Client: A phenylalanine sits among the helices of this target, an HNH domain-containing protein from an unclassified Caudoviricetes virus. What should a nanobody place around it?

The target sequence: MGKKRRHTRVPPKPKSYSRALPGQCRFCAKPIFKNGFIHKRAQWHPMCALTWTIMNSPKDARRFVFIRDHGICAHCNYDCSPQGPDHARQIVQKLMQGFEVRKLGNWQLDHIVPLFAAQGNPDMWKLPNMQTLCEKCHVKKSKQDNETYSEFLCS

The starting nanobody: QVQLQESGGGLVQAGGSLRLSCAASERLSDFVSVGWFRQAPGREREFLAQIMWIIDFPYYAESVKDRTTISRDNAKNTVYLEMNNLNADDTGIYFCAASDSYGKVTEEGYDYWGQGTQVTVSS

Backbone model:
Amino acid sequence: MGKKRRHTRVPPKPKSYSRALPGQCRFCAKPIFKNGFIHKRAQWHPMCALTWTIMNSPKDARRFVFIRDHGICAHCNYDCSPQGPDHARQIVQKLMQGFEVRKLGNWQLDHIVPLFAAQGNPDMWKLPNMQTLCEKCHVKKSKQDNETYSEFLCS
Amino acid sequence: QVQLQESGGGLVQAGGSLRLSCAASERLSDFVSVGWFRQAPGREREFLAQIMWIIDFPYYAESVKDRTTISRDNAKNTVYLEMNNLNADDTGIYFCAASDSYGKVTEEGYDYWGQGTQVTVSS
Repeated sequence: MGKKRRHTRVPPKPKSYSRALPGQCRFCAKPIFKNGFIHKRAQWHPMCALTWTIMNSPKDARRFVFIRDHGICAHCNYDCSPQGPDHARQIVQKLMQGFEVRKLGNWQLDHIVPLFAAQGNPDMWKLPNMQTLCEKCHVKKSKQDNETYSEFLCS
Repeated sequence: QVQLQESGGGLVQAGGSLRLSCAASERLSDFVSVGWFRQAPGREREFLAQIMWIIDFPYYAESVKDRTTISRDNAKNTVYLEMNNLNADDTGIYFCAASDSYGKVTEEGYDYWGQGTQVTVSS
């Protein structure tokens, strides 16, 4: 039986995910307070729940990366938004107002440190490790990642 | 009990600037977003600006975006509102608010409110 490949594309679950007591956050393990009292019926701080959603939902990650980056490629500054900068600002305004927006442009959500090299570090699934790349830059960066992090490709 | 406290209000000359601070009894980073509203006499509460903690991108009402800045200082557990080129229409009570959810910039989208700080712009 050969060695098992690492599950590098799935974010690590925090220990509290399954071990949290009533009123403890499943993400950070800290108490959840409401109006000065432990809120025993809650399972997540709101910010922790949003963080976990972004780590686990490619759709939500892509939306937040677009709100931050407006579809601009981090490497070459090409505008990957659907119809240019004015339209990108309109999309961001709609997203911030709670509207659904289906098309965010033709770009790749890229992990700055690739997930296969994350070594279980949960920060690698968070927004600071995400960037917008056009298809051309994404292909180039993926090749560079395979060379730079080649030691993590052997499982 | 969540307590938000605005400061920095007062009397300001027309053409001048304001800088308001919002501090909280709990970590502001535990909320999804923090925003600023104002209420002129006899008017409904008006959204001004919002910042979400998970991204570093502020959002502004169209009417004030050219002269307004929202910012945060996580170390001080504080959110700031700066507004320039004030006029008499900017007179009112300014409120800090925090939300457990994102994507709403109406007062119904905010769960916690400060008592407000008065800003009066003299002509």

Consultant: That residue is the target's Phe64, with numbering sequential along each chain rather than by an antibody scheme. All structures and binding effects here are computed, not measured.

Client: What does F31N do, in the binder's CDR1?

Consultant: Phe31 only grazes the target's Met47. The variant comes out far behind the start in the prediction, with no reliable pose. So light a contact doesn't explain that; perhaps the ring supports the loop's shape.

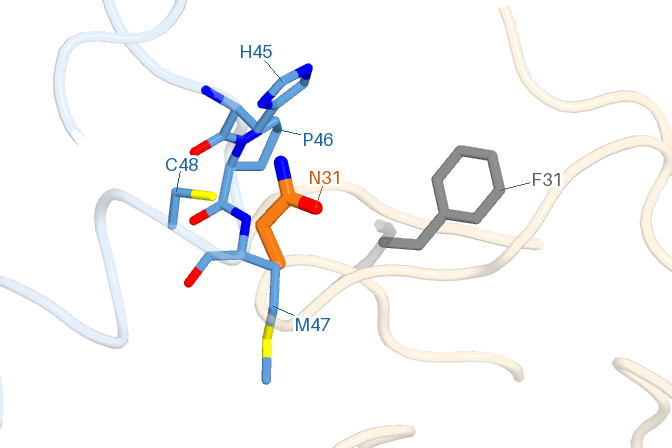
F31N overlaid on the earlier pose near the target's His45, Pro46, Met47 and Cys48, with the old side chain gray, the new one orange and target residues blue. These views use one predicted model apiece and draw its polar contacts as dashes; the discussion ignores those that don't recur across predictions.

Client: And S29E, in the same loop?

Consultant: Ser29 also just brushes the target's Met47. Predicted affinity increases, making this the current lead. Glu29 touches Met47 just as lightly, so the contacts offer no explanation.

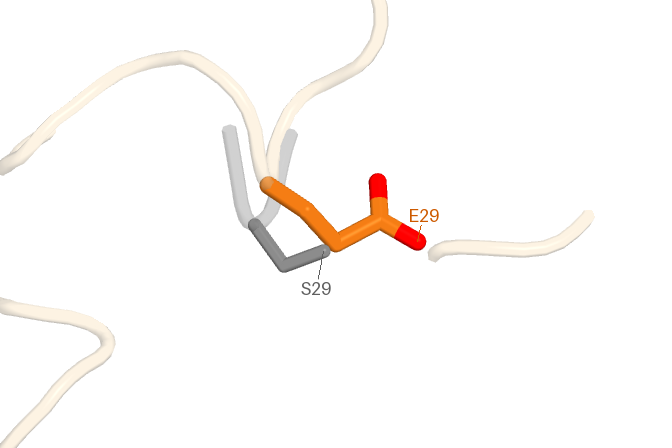
S29E, with no target residue close enough to draw.

Client: What about Y59H with Y102I?

Consultant: Tyr59 in CDR2 lies against the target's Gln93 and Met96. Tyr102 in CDR3 meets Arg63, Phe64 and Met96, and hydrogen-bonds to Arg63 and the Leu95 backbone. The pair is predicted to bind more weakly. His59 keeps its partners, while Ile102 reaches only Leu50 and Phe64. Losing the ring at 102 may be the cost, though neither change is isolated.

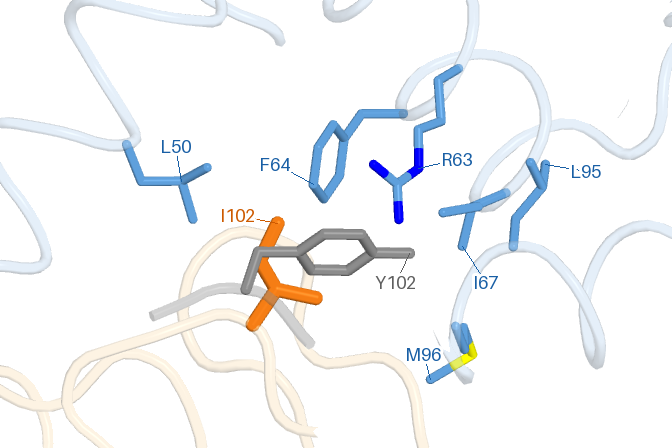
Y102I beside the target's Leu50, Arg63, Phe64, Leu95 and Met96.

Client: How does I54G with Y59K fare?

Consultant: Ile54 in CDR2 nestles among the target's Met47, Leu50, Thr51, Phe64 and Leu127; Tyr59 rests on Gln93 and Met96. Predicted affinity decreases sharply, and no dependable pose emerges. Glycine would leave a largely hydrophobic pocket empty, but the lysine may share the blame.

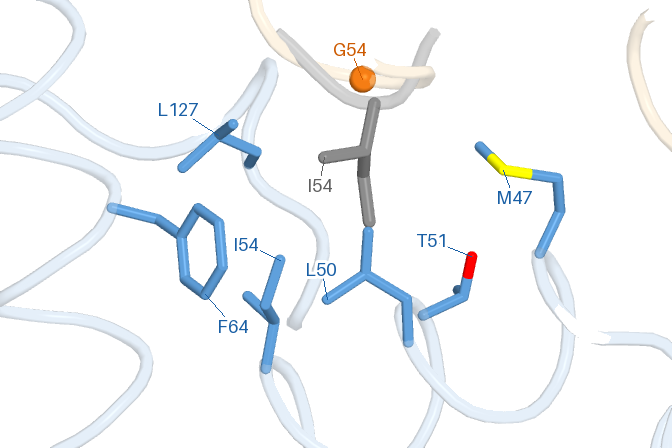
I54G among the target's Met47, Leu50, Thr51, Ile54, Phe64 and Leu127.

Client: And M52L together with K104P?

Consultant: Met52 in CDR2 contacts the target's Phe64 and Met96, which Lys104 in CDR3 skims along with Gln97. This variant comes out ahead in the prediction and becomes the current lead. Leu52 retains Phe64, and Pro104 settles against Gln97. Both residues are less flexible than their predecessors, which might help, but their effects can't be separated.

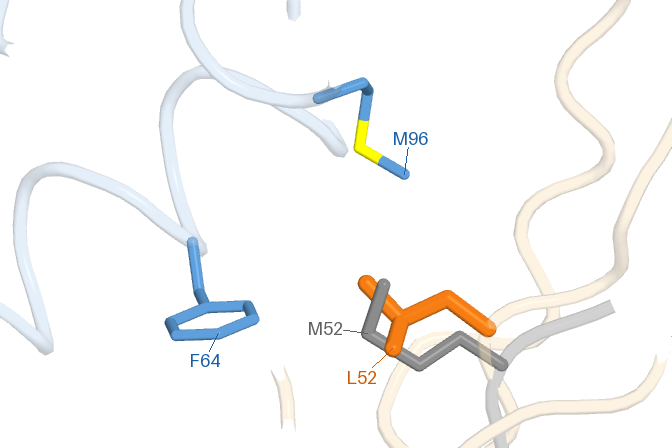
M52L next to the target's Phe64 and Met96.

Client: What happens with D30S?

Consultant: Asp30 in CDR1 lightly touches the target's Pro46 and Met47. Predicted affinity is essentially unchanged, so the current lead stays. Ser30 grazes Pro46, and a few contacts appear elsewhere without evident benefit. The charge here seems dispensable.

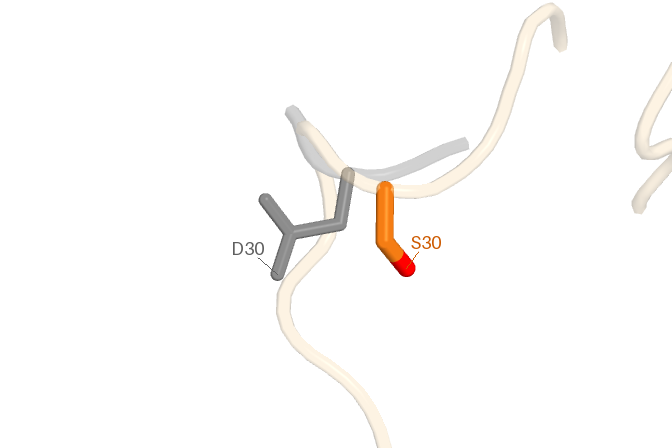
D30S, with no target residue within drawing range.

Client: And D100A, in CDR3?

Consultant: Asp100 forms a salt bridge with the target's Lys34 and leans on Pro46. The variant is predicted to bind more tightly and takes over as the current lead. Ala100 keeps Pro46, and the binder's Glu29 gains contact with the target's His45 and a backbone hydrogen bond to Met47, while some other contacts lapse. Shedding water from a carboxylate beside proline may have cost more than the salt bridge repaid.

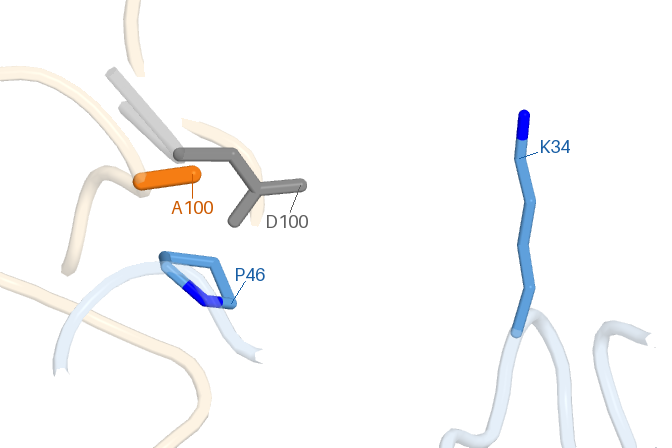
D100A with the target's Lys34 and Pro46.

Client: What about F57W plus Y59S, both in CDR2?

Consultant: Phe57 lies against the target's Ile67, His70, Val92 and Met96. Tyr59 now contacts Gln93 and hydrogen-bonds to Gln97. In the prediction, the pair falls far behind and has no trustworthy pose. Tryptophan may be too bulky, serine too small, or both.

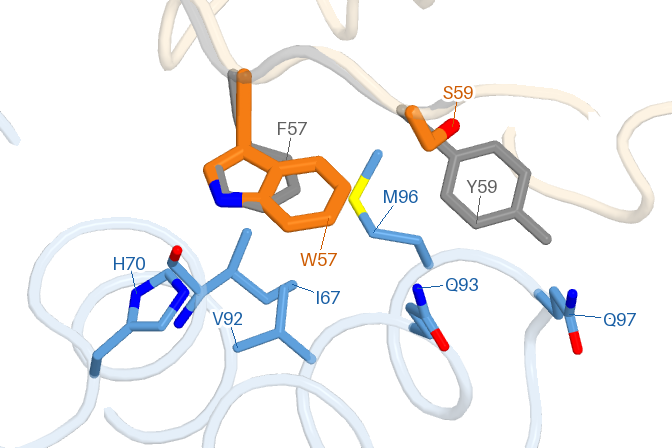
F57W and Y59S near the target's Ile67, His70, Val92, Gln93, Met96 and Gln97.

Client: And F57Y alone?

Consultant: Phe57 starts with those same partners. The variant comes out level in the prediction and isn't carried forward. Tyr57 keeps them all, suggesting that the ring does the work and the hydroxyl is merely tolerated.

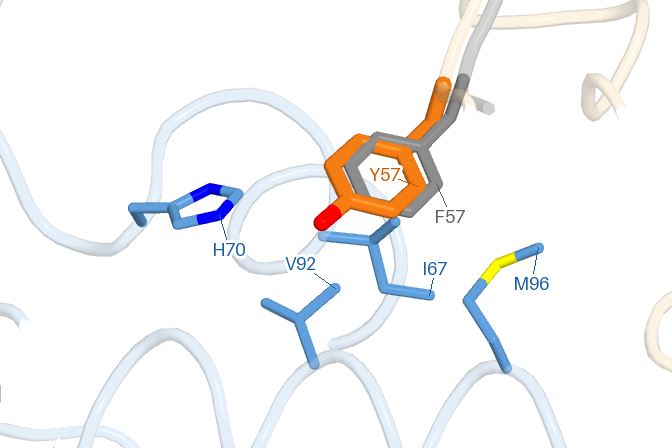
F57Y against the target's Ile67, His70, Val92 and Met96.

Client: How about D30L with F57E?

Consultant: Asp30 now brushes the target's His45 and Pro46, while Phe57 occupies its usual patch. Predicted affinity decreases. Leu30 gains packing against His45 and a backbone hydrogen bond to Met47, but Glu29 loses the equivalent contacts, and Glu57 lets go of His70 and Val92. A charge on that mostly nonpolar surface is a plausible, though unisolated, cause.

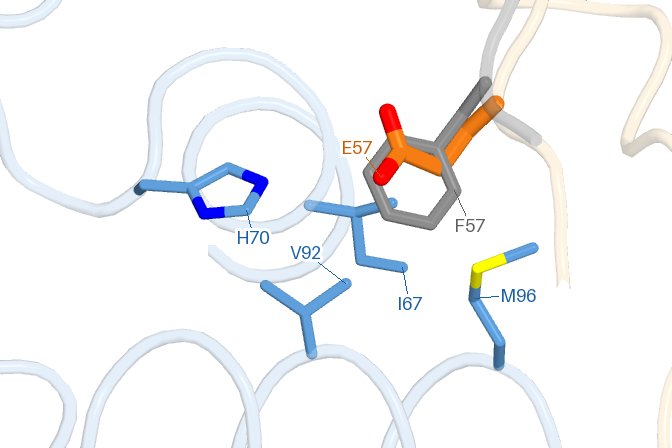
F57E with the target's Ile67, His70, Val92 and Met96.

Client: And L28Y with D30V?

Consultant: Both are at CDR1's fringe, Leu28 skimming the target's Met47 and Asp30 its His45 and Pro46. This pair is predicted to bind more weakly. Tyr28 reaches the target's Phe33 as the binder's Arg27 loses it, and Val30 stays peripheral. That exchange doesn't clearly account for the decline.

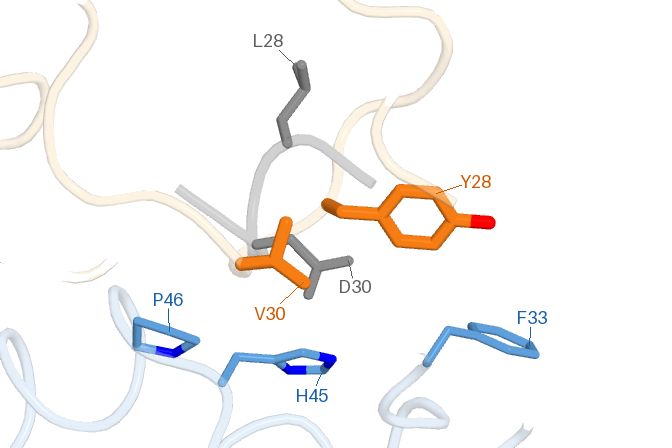
L28Y and D30V near the target's Phe33, His45 and Pro46.

Client: What does L28M do by itself?

Consultant: Leu28 has only that faint contact with the target's Met47. The prediction hardly moves, and the current lead stands. Met28 touches it just as faintly, as might be expected for a similar side chain at the edge.

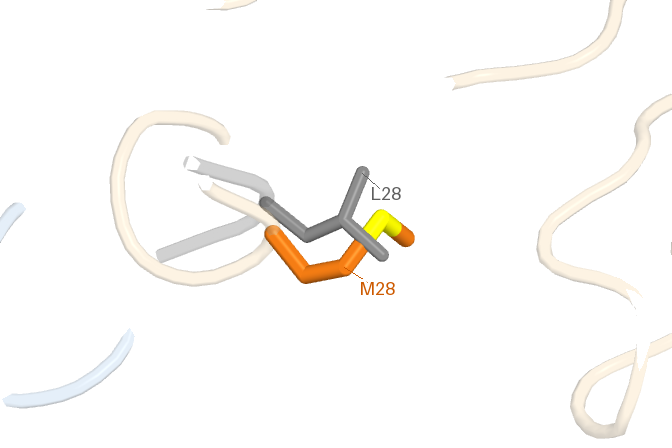
L28M, with no target residue near enough to appear.

Client: And W53F combined with Y102F?

Consultant: Trp53 in CDR2 rests on the target's Met47. Tyr102 hydrogen-bonds to Arg63 and contacts Phe64 and Met96. Predicted affinity increases, giving a new current lead. Phe53 draws back from Met47, Phe102 lies against Arg63, Phe64 and Met96, and the binder's Ile54 regains contact with Phe64. The hydroxyl at 102 appears unnecessary, although either change could supply the gain.

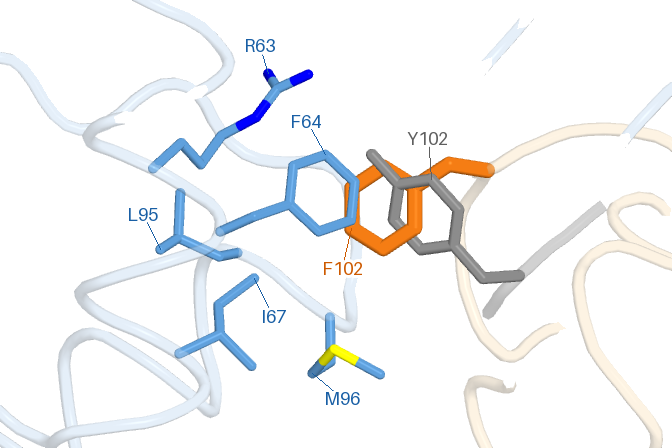
Y102F among the target's Arg63, Phe64, Ile67, Leu95 and Met96.

Client: What about I55W, in CDR2?

Consultant: Ile55 fits against the target's Ile67, Arg68 and Leu127. The variant is predicted to bind far more weakly. Trp55 trades Ile67 and Arg68 for Phe64, while the binder's Ile54 loses Phe64 and Phe57 loses His70 and Val92. The large ring probably pushes its neighbors out of place.

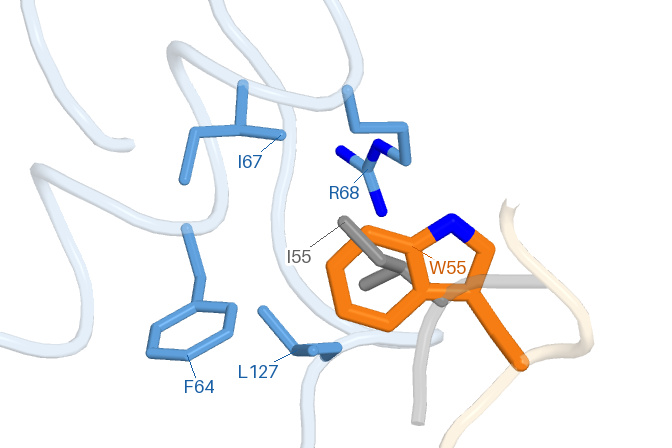
I55W beside the target's Phe64, Ile67, Arg68 and Leu127.

Client: And D30E with F57H?

Consultant: Asp30 grazes the target's His45 and Pro46; Phe57 covers Ile67, His70 and Val92. The pair comes out behind in the prediction. Glu30 remains marginal, and His57 gives up that patch for Arg68. A smaller, more polar ring may suit it poorly, though the glutamate could contribute.

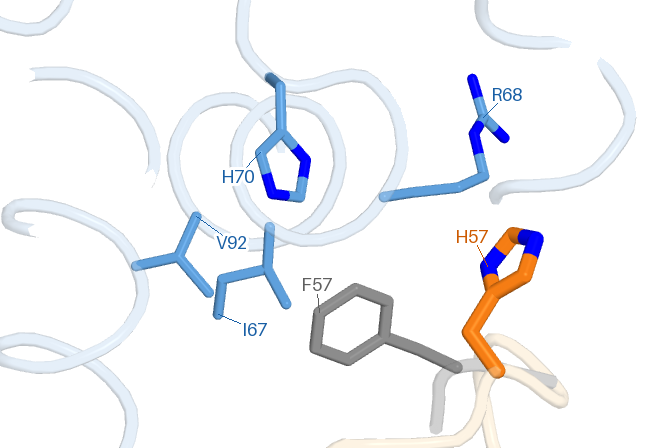
F57H near the target's Ile67, Arg68, His70 and Val92.

Client: Which design is best overall?

Consultant: The one carrying S29E, M52L, W53F, D100A, Y102F and K104P. It comes out far ahead of the start in the prediction, with a confidently modelled interface.

Its sequence: QVQLQESGGGLVQAGGSLRLSCAASERLEDFVSVGWFRQAPGREREFLAQILFIIDFPYYAESVKDRTTISRDNAKNTVYLEMNNLNADDTGIYFCAASASFGPVTEEGYDYWGQGTQVTVSS

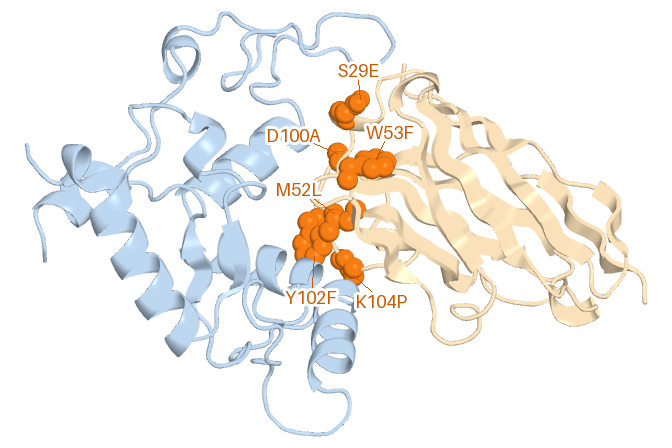
The final complex, with the target pale blue, the binder pale orange and side chains that differ from the start as orange spheres.

Client: So what does this target want from a binder?

Consultant: The predictions favor hydrophobic side chains of the right size. The binder's Leu52, Ile54 and Phe102 surround the target's Phe64, with Ile54 also reaching Met47, Leu50 and Leu127. Position 55 suits a compact isoleucine, and 57 a phenylalanine or tyrosine over the target's Ile67, His70 and Val92. At the edges, they favor alanine at 100 against the target's Pro46, glutamate at 29, and keeping Phe31. Tyr59, against the target's Gln93 and Met96, also looks worth keeping, though it is never changed alone.

They argue against tryptophan at 55 and asparagine at 31. Less certainly, because these come in pairs, they disfavor glycine at 54, isoleucine at 102, and glutamate, histidine or tryptophan at 57. A salt bridge or hydrogen bond need not be preserved for its own sake, since predicted affinity here can rise when one is given up.